Engineer: The target is the Fe(3+)-transporting ATPase from Lactobacillaceae.

Target sequence: MSLVINQLSKRIDHHQTLDGISFEIGLGQIVGVVGRNGVGKTTLFRTINGQYLTDHGQVLVDGQEVVDQPEMRTQLCFIDPLANFFKGATIAQIQWYYQAAYPDFDNAEFAQLLDRYHLTSKQKLRHFSKGMFGLFTIILSVATQAPYLFLDEPLDGLDVLIRKNILGILIDEVATGNRSIVIASHNLAESEGVIDRALMLKHGRIVNDYQLEAMRRSARKVQLVYRDKQIPAVVKQLGHIVHVSGRVIVVVFEDYNAEVQAQLATTNPVFQEDLPLSLADLFMANLTDEADFELLS

Starting binder: DKTKKIVKKIFSILKSSSDEEDVDKALNLIKALLKSGDSDEVLKEIIRKFIFLHGEVLKDVFDIVLDFLEKNK

In silico complex, binder last:
């Protein structure tokens, strides 16, 4: 089973918010969609899930279009945590809607997760903290049993314990190999350890697609110190400089092969040391203006 | 089936229209259909399609259905 996004395009208010987006997701993985707030992450999820009409392109599950296909609608789940819930609605009323829409809705699992996190069916959503609302959205999404879950900023603004609980639920759900989860985030630092793949969204396009395990093997973060404050041209040409302080340069090389190492050696650094590489370092290497630095905060 | 086609057309308006008057007319049609002799089939079709709605329109449809169910216990 695979989810295929093929040349997906969408205009919102005279703006080409999505411009020819293509990617494919199998089961059993957590995929991060990373981009600035306002870049189109929610628009992407709504368009994939058929909540927005596409201008161009297709969304396919096992080669079948999901738009206007009732039997295919239950393969995808996107519950907008702040826009789709009603202030006066109880958990029980929301459960009624979703169990009726998703034939495989697991009411026993829903009840167990609610009980584990001290939520009751009579509670109204208007009384929820941001953390409670985020956690409830995850519980509801999991209970639908849809193979492809879409979560918009599921960790944003939450305390460490709630974030750990959410990540634990997501890991358990993908560990079966029967589900995949797509997370939209402007900051993936909290989820870095659980994401298998990162898609960078910028100017309506996927500009990078990193398989994180492969990237950690090929990329290198290197600290260099030179006698002079000048940055060698080879370093600028081959790498992405992420920090400069006096004579100290920190650079990321996305493909740190033997040729790169040999050329770097010709610059005769006084000191050279490999540093730990993070997902934030990889995104920093691909950021080109100050506004993109919001992804690191 | 007539019910499926009517509800599909109403939801097309709800998803695509930025005109509040058209949206209000579509919401009123849902209310009218729920009062008709085919209310069970109308309800079934609404439930099948609500996952394609978002934002305020989703809330409005949700409220219409809850009000109908409470009045017809």
């Amino acid at each position: 089973m695979s989810l295929v996004i093929n040349q997906l395009s969408k205009r919102i208010d005279h703006h080409q918010t999505l411009d020819g987006i293509s990617f494919e997701i199998g089961l059993g993985q957590i995929v991060g969609v990373v981009g600035r707030n306002g870049v189109g992450k929610t628009t992407l999820f709504r368009t994939i899930n058929g909540q927005y009409l596409t201008d161009h392109g297709q969304v396919l599950v096992d080669g079948q279009e999901v738009v206007d296909q009732p039997e295919m609608r239950t393969q995808l789940c996107f519950i907008d945590p702040l826009a789709n819930f009603f202030k006066g609605a109880t958990i029980a009323q929301i459960q009624w809607y979703y169990q009726a829409a998703y034939p495989d809705f697991d009411n026993a699992e829903f009840a167990q997760l609610l009980d584990r996190y001290h939520l009751t069916s009579k509670q109204k959503l208007r009384h929820f903290s941001k953390g409670m609302f985020g956690l409830f959205t995850i519980i509801l999404s999991v209970a639908t049993q849809a193979p492809y879950l879409f979560l918009d900023e599921p960790l944003d603004g939450l305390d460490v314990l709630i974030r750990k609980n959410i990540l634990g639920i997501l890991i358990d759900e993908v560990a079966t190999g029967n589900r995949s989860i797509v997370i939209a985030s402007h900051n993936l630092a909290e989820s870095e350890g659980v994401i298998d793949r990162a898609l960078m969204l910028k100017h309506g396009r996927i500009v990078n697609d990193y398989q994180l395990e492969a990237m950690r093997r090929s990329a290198r973060k290197v600290q260099l110190v030179y006698r002079d404050k000048q940055i060698p041209a080879v370093v600028k040409q081959l790498g992405h400089i992420v920090h400069v302080s006096g004579r100290v340069i920190v650079v990321v090389f996305e493909d740190y092969n033997a040729e790169v190492q040999a050329q770097l050696a010709t610059t005769n650094p006084v000191f050279q040391e490999d540093l730990p590489l993070s997902l934030a370092d990889l995104f920093m290497a691909n950021l080109t203006d100050e506004a993109d630095f919001e992804l690191l905060s | 089936d007539k019910t499926k086609k009517i509800v599909k057309k109403i939801f097309s308006i709800l998803k695509s229209s930025s005109d509040e008057e058209d949206v209000d007319k579509a919401l009123n049609l849902i209310k009218a259909l729920l009062k008709s002799g085919d209310s069970d089939e109308v309800l079934k079709e609404i439930i099948r399609k609500f996952i394609f709605l978002h934002g305020e329109v989703l809330k409005d449809v949700f409220d219409i259905v809850l009000d109908f169910l409470e009045k017809n216990k």

Analyst: All structures and binding outcomes here are computed, not measured.

Engineer: The first design swaps binder leucine 53 to asparagine and lysine 59 to glutamate. Loop residue Leu53 grazes target Gln51, while Lys59, in helix 4, has no stable partner.

Analyst: The modelled interface deteriorates sharply, leaving no reliable binding position. Such sparse original contacts don't explain the loss.

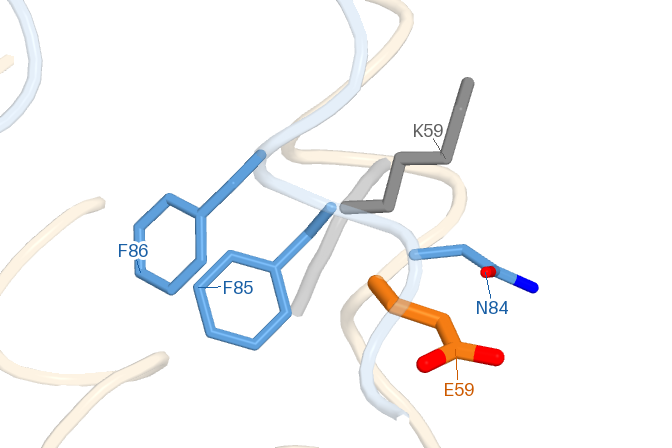
Lysine 59 to glutamate near target Asn84, Phe85 and Phe86, with the old side chain gray, the new one orange and target residues blue. Throughout, dashed lines are the polar contacts of just the one model drawn; only those that persist from model to model count as bonds in the text.

Engineer: What about leucine 53 to glutamine, with aspartate 60 to methionine? Asp60, in helix 4, makes no lasting target contact.

Analyst: Again the modelled interface deteriorates severely, and the binder's placement is uncertain. Both designs replace Leu53 with an amide, which may unsettle the loop, but neither isolates that swap.

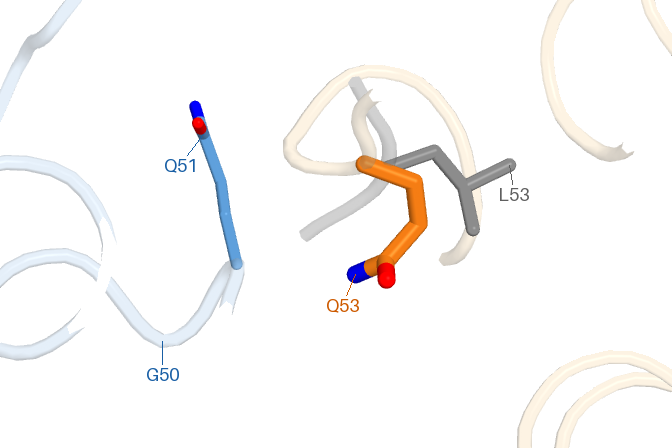
Leucine 53 to glutamine near target Gly50 and Gln51.

Engineer: And leucine 69 to tyrosine? This helix 4 residue rests against target Trp96.

Analyst: The modelled interface improves, making this the reference. Tyr69 keeps the same partner, and its ring probably covers the flat tryptophan better.

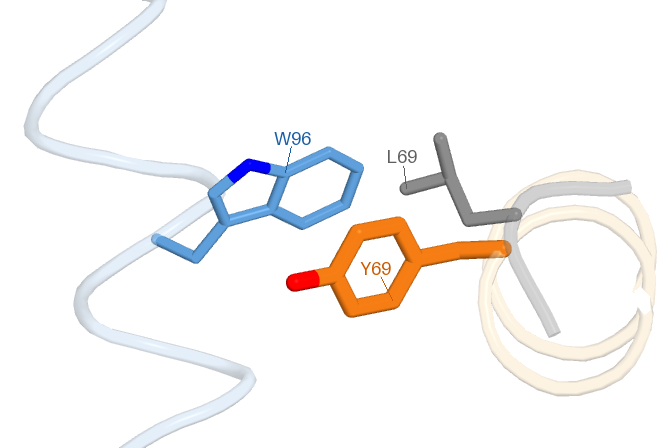
Leucine 69 to tyrosine beside target Trp96.

Engineer: Nearby, Leu66 touches target Gln93. What does leucine 66 to glycine do?

Analyst: The modelled interface deteriorates. Gly66 makes a backbone hydrogen bond to target Tyr97, but the Gln93 contact goes, as does binder Arg48's salt bridge to target Glu71. Glycine likely leaves a gap and loosens the helix.

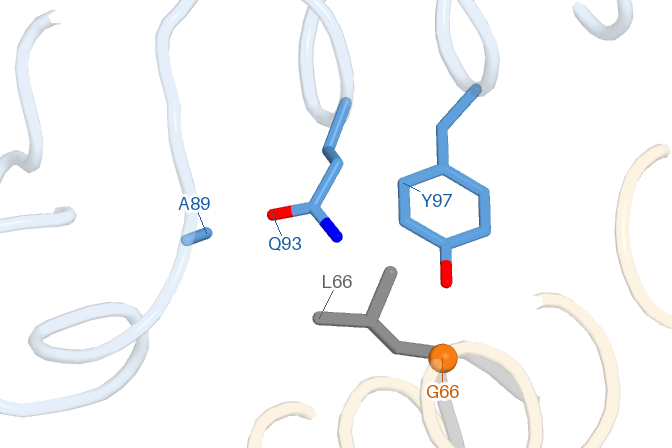
Leucine 66 to glycine near target Ala89, Gln93 and Tyr97.

Engineer: Take leucine 58 to methionine and phenylalanine 62 to histidine, both in helix 4. Each meets target Phe85, and Phe62 also reaches Phe86, Ala89 and Tyr97.

Analyst: With those, the modelled interface deteriorates. The binder shifts and Met58 has no steady partner. His62 hydrogen-bonds to target Tyr97 but loses Phe86 and Ala89, suggesting that a polar bond poorly replaces hydrophobic coverage here.

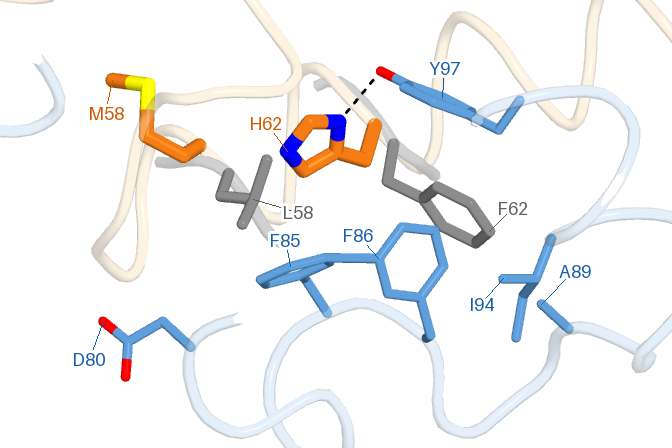
Leucine 58 to methionine and phenylalanine 62 to histidine near target Phe85, Phe86 and Tyr97.

Engineer: How about phenylalanine 50 to isoleucine with leucine 53 to serine? Phe50, in helix 3, lies against target Tyr97 and Tyr98.

Analyst: The modelled interface holds steady, and the reference stays. Ile50 meets target Phe85 instead, and Ser53 still skims Gln51. Gains and losses elsewhere may cancel. So position 53 can be polar, at least in this pairing.

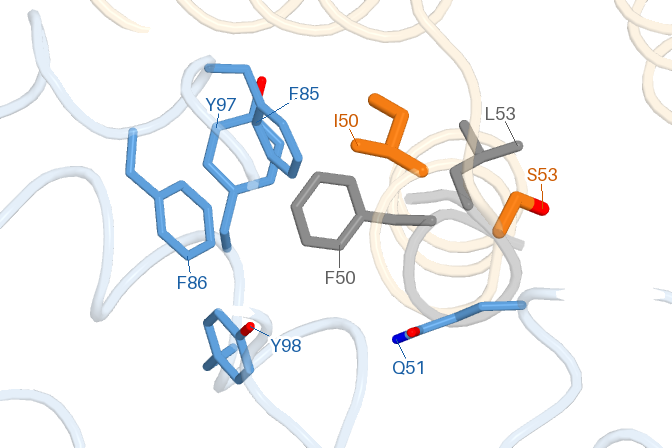
Phenylalanine 50 to isoleucine and leucine 53 to serine near target Gln51, Phe85, Tyr97 and Tyr98.

Engineer: Consider isoleucine 51 to leucine and aspartate 63 to asparagine. Ile51, in helix 3, touches target Arg73 and Tyr102, with backbone hydrogen bonds to Gln51 and Arg73. Asp63, in helix 4, has no regular partner.

Analyst: The modelled interface improves, and both carry forward. Leu51 drops the bond to target Gln51 but adds contact with Ala101, while Asn63 meets Phe86. Leucine may fit its pocket better, or a neutral amide may better suit an aromatic neighbour.

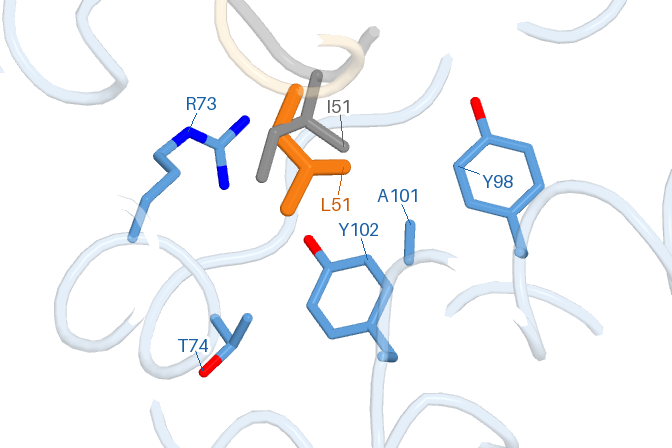
Isoleucine 51 to leucine among target Arg73, Ala101 and Tyr102.

Engineer: From that spot between target Arg73, Ala101 and Tyr102, what does leucine 51 to tyrosine do?

Analyst: The modelled interface deteriorates greatly. The binder moves, and Tyr51 leaves target Ala101 and Tyr102 for Pro70 and a hydrogen bond to Gln69's backbone. The ring is probably too large for the pocket.

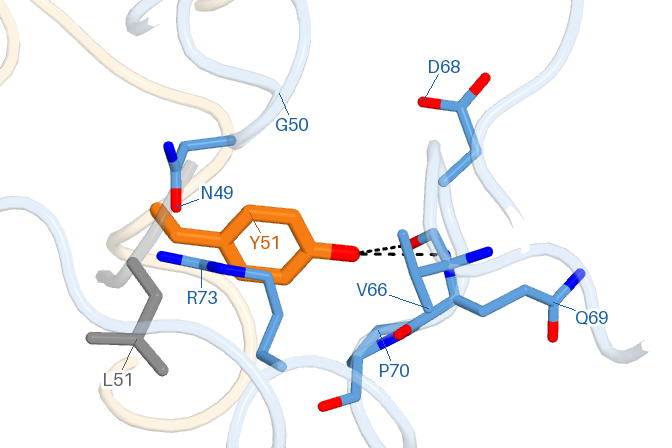
Leucine 51 to tyrosine near target Gln69, Pro70 and Arg73.

Engineer: In helix 3, take arginine 48 to lysine and lysine 49 to tryptophan. Arg48 touches target Pro70 and pairs with Glu71, while Lys49 has no consistent contact.

Analyst: The modelled interface improves, so this becomes the reference. Lys48 preserves both interactions, Trp49 lies against target Asp68 and Pro70, and binder Lys15 gains a salt bridge to Asp68. Tryptophan plausibly buries more surface, though the swaps aren't separated.

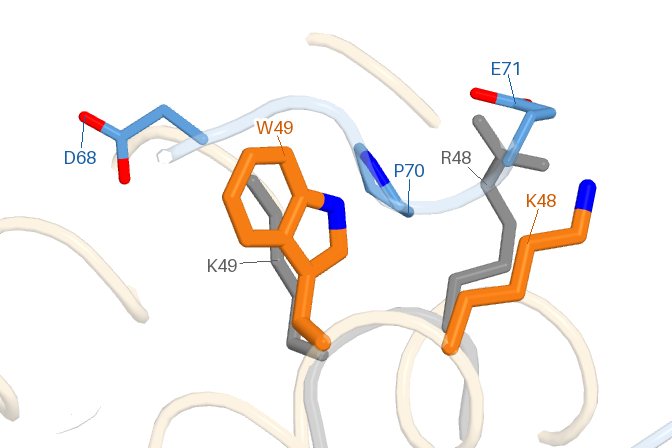
Arginine 48 to lysine and lysine 49 to tryptophan beside target Asp68, Pro70 and Glu71.

Engineer: What of phenylalanine 50 to methionine, leucine 58 to phenylalanine and valine 65 to isoleucine? The old residues touch target Tyr97, Phe85 and Trp96, respectively.

Analyst: The modelled interface improves substantially, and all join the reference. Met50 and Ile65 keep their partners, while Phe58 spans target Asn84, Phe85 and Tyr97. Binder Ile47 gains a backbone hydrogen bond to Tyr97. Together the swaps seem to fill this aromatic surface more snugly.

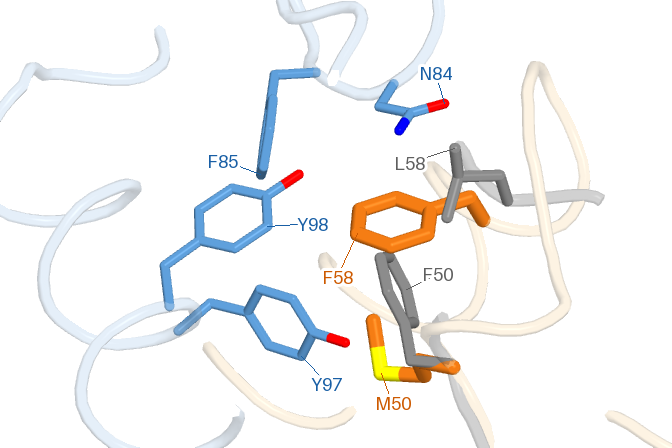
Phenylalanine 50 to methionine and leucine 58 to phenylalanine near target Asn84, Phe85 and Tyr97.

Engineer: Now lysine 8 to tyrosine, isoleucine 47 to histidine and phenylalanine 52 to valine. Lys8, in helix 1, brushes target Asp68. In helix 3, Ile47 meets target Tyr97, Ala100 and Ala101, and Phe52 covers Gly50, Asp68, Gln69, Pro70 and Arg73.

Analyst: Here the modelled interface deteriorates markedly. Tyr8 contacts target Asp68, but binder Lys15 loses its salt bridge there. His47 trades target Ala101 for Trp96, and Val52 retains only Gly50 and Arg73. Lost coverage may contribute, though no swap can be singled out.

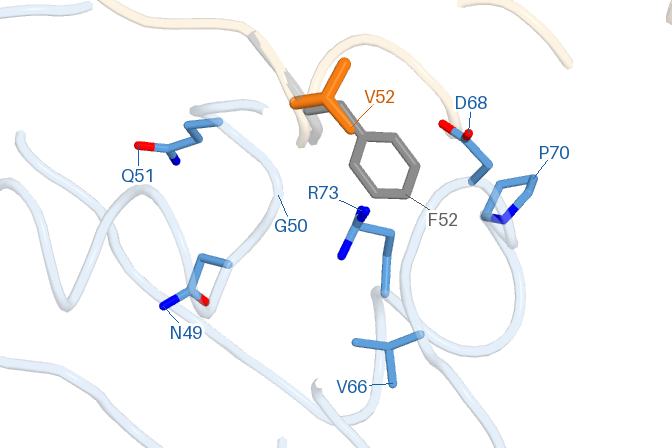
Phenylalanine 52 to valine near target Gly50, Asp68, Pro70 and Arg73.

Engineer: And leucine 66 to valine? Leu66 now touches target Phe86, Gln93 and Trp96.

Analyst: The modelled interface is essentially unchanged, so Leu66 stays. Valine loses only target Phe86 and, unlike glycine, apparently supplies enough bulk.

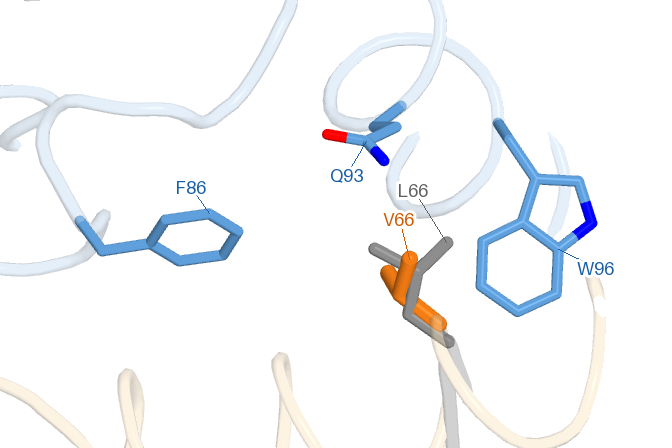
Leucine 66 to valine beside target Phe86, Gln93 and Trp96.

Engineer: Ser16, in helix 1, just reaches target Leu53. How does serine 16 to glutamate fare?

Analyst: It leaves the modelled interface about level and isn't kept. Glu16 leans on that leucine, but its charge finds no partner, which may explain why.

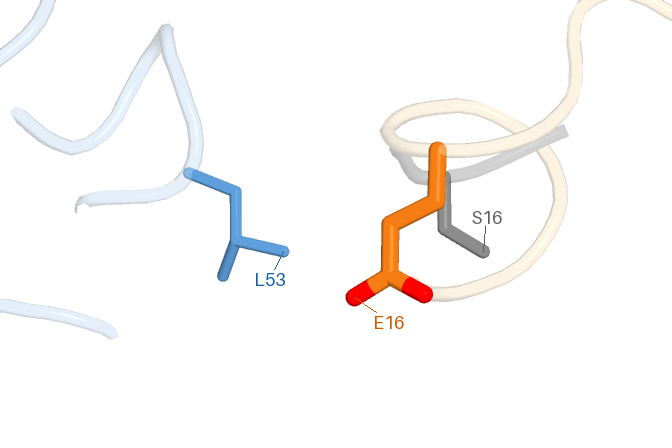
Serine 16 to glutamate beside target Leu53.

Engineer: Take phenylalanine 52 to histidine, phenylalanine 58 to leucine and phenylalanine 62 to arginine. Phe52 and Phe58 sit as before, and Phe62 touches target Phe85, Phe86, Gln93, Trp96 and Tyr97.

Analyst: The modelled interface deteriorates steeply. His52 loses target Asp68 and Gln69, Leu58 has no stable contact, and Arg62 keeps only Phe85 and Phe86. The combined loss of hydrophobic rings is the likely cause.

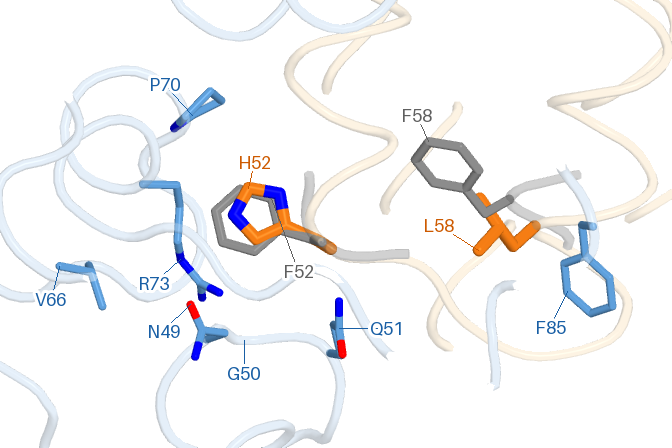
Phenylalanine 52 to histidine and phenylalanine 58 to leucine near target Gly50, Pro70, Arg73 and Phe85.

Engineer: What about lysine 59 to glutamate with asparagine 63 to lysine? Lys59 now touches target Asn84, Phe85 and Phe86, and Asn63 meets Phe86.

Analyst: The modelled interface shows little change, and the reference stands. Both retain those partners, with Glu59 bonding to target Asn84 backbone to backbone. Charge seems to matter little here, so Glu59 alone may not explain the first design's loss.

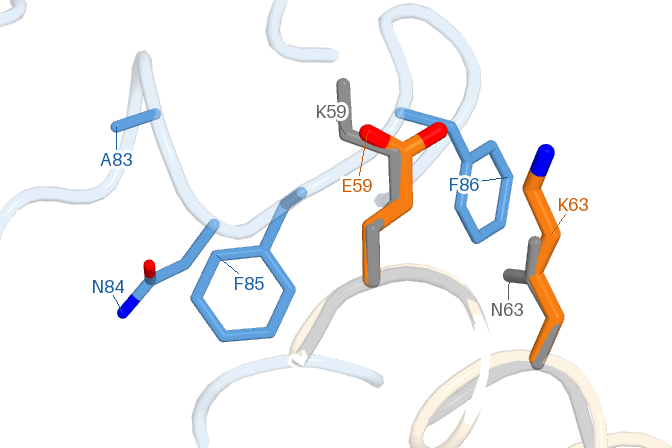
Lysine 59 to glutamate and asparagine 63 to lysine near target Asn84, Phe85 and Phe86.

Engineer: Which design is best overall?

Analyst: The reference that introduces Met50, Phe58 and Ile65. Its interface is confidently modelled, and its predicted binding is far better than the start's.

Final binder: DKTKKIVKKIFSILKSSSDEEDVDKALNLIKALLKSGDSDEVLKEIIKWMLFLHGEVFKDVFNIILDFYEKNK

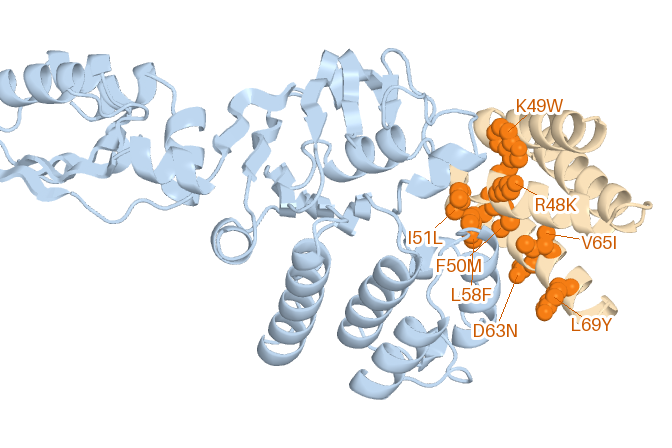
The final complex, with the target pale blue, the binder pale orange and side chains differing from the start as orange spheres.

Engineer: What does this target want from a binder?

Analyst: The predictions favor hydrophobic coverage of target Phe85, Phe86, Trp96 and Tyr97, supplied by binder Ile47, Met50, Phe58, Phe62, Ile65, Tyr69 and leucine or valine at 66. They favor leucine at binder position 51, beside target Ala101 and Tyr102. Around target Asp68 and Pro70, they favor binder rings at 49 and 52, with Lys15 and Lys48 pairing with target Asp68 and Glu71.

They disfavor binder tyrosine at 51 and glycine at 66. Smaller or polar residues at 52 and 62, and amides at 53, also look unfavorable, though that evidence comes only from combined swaps.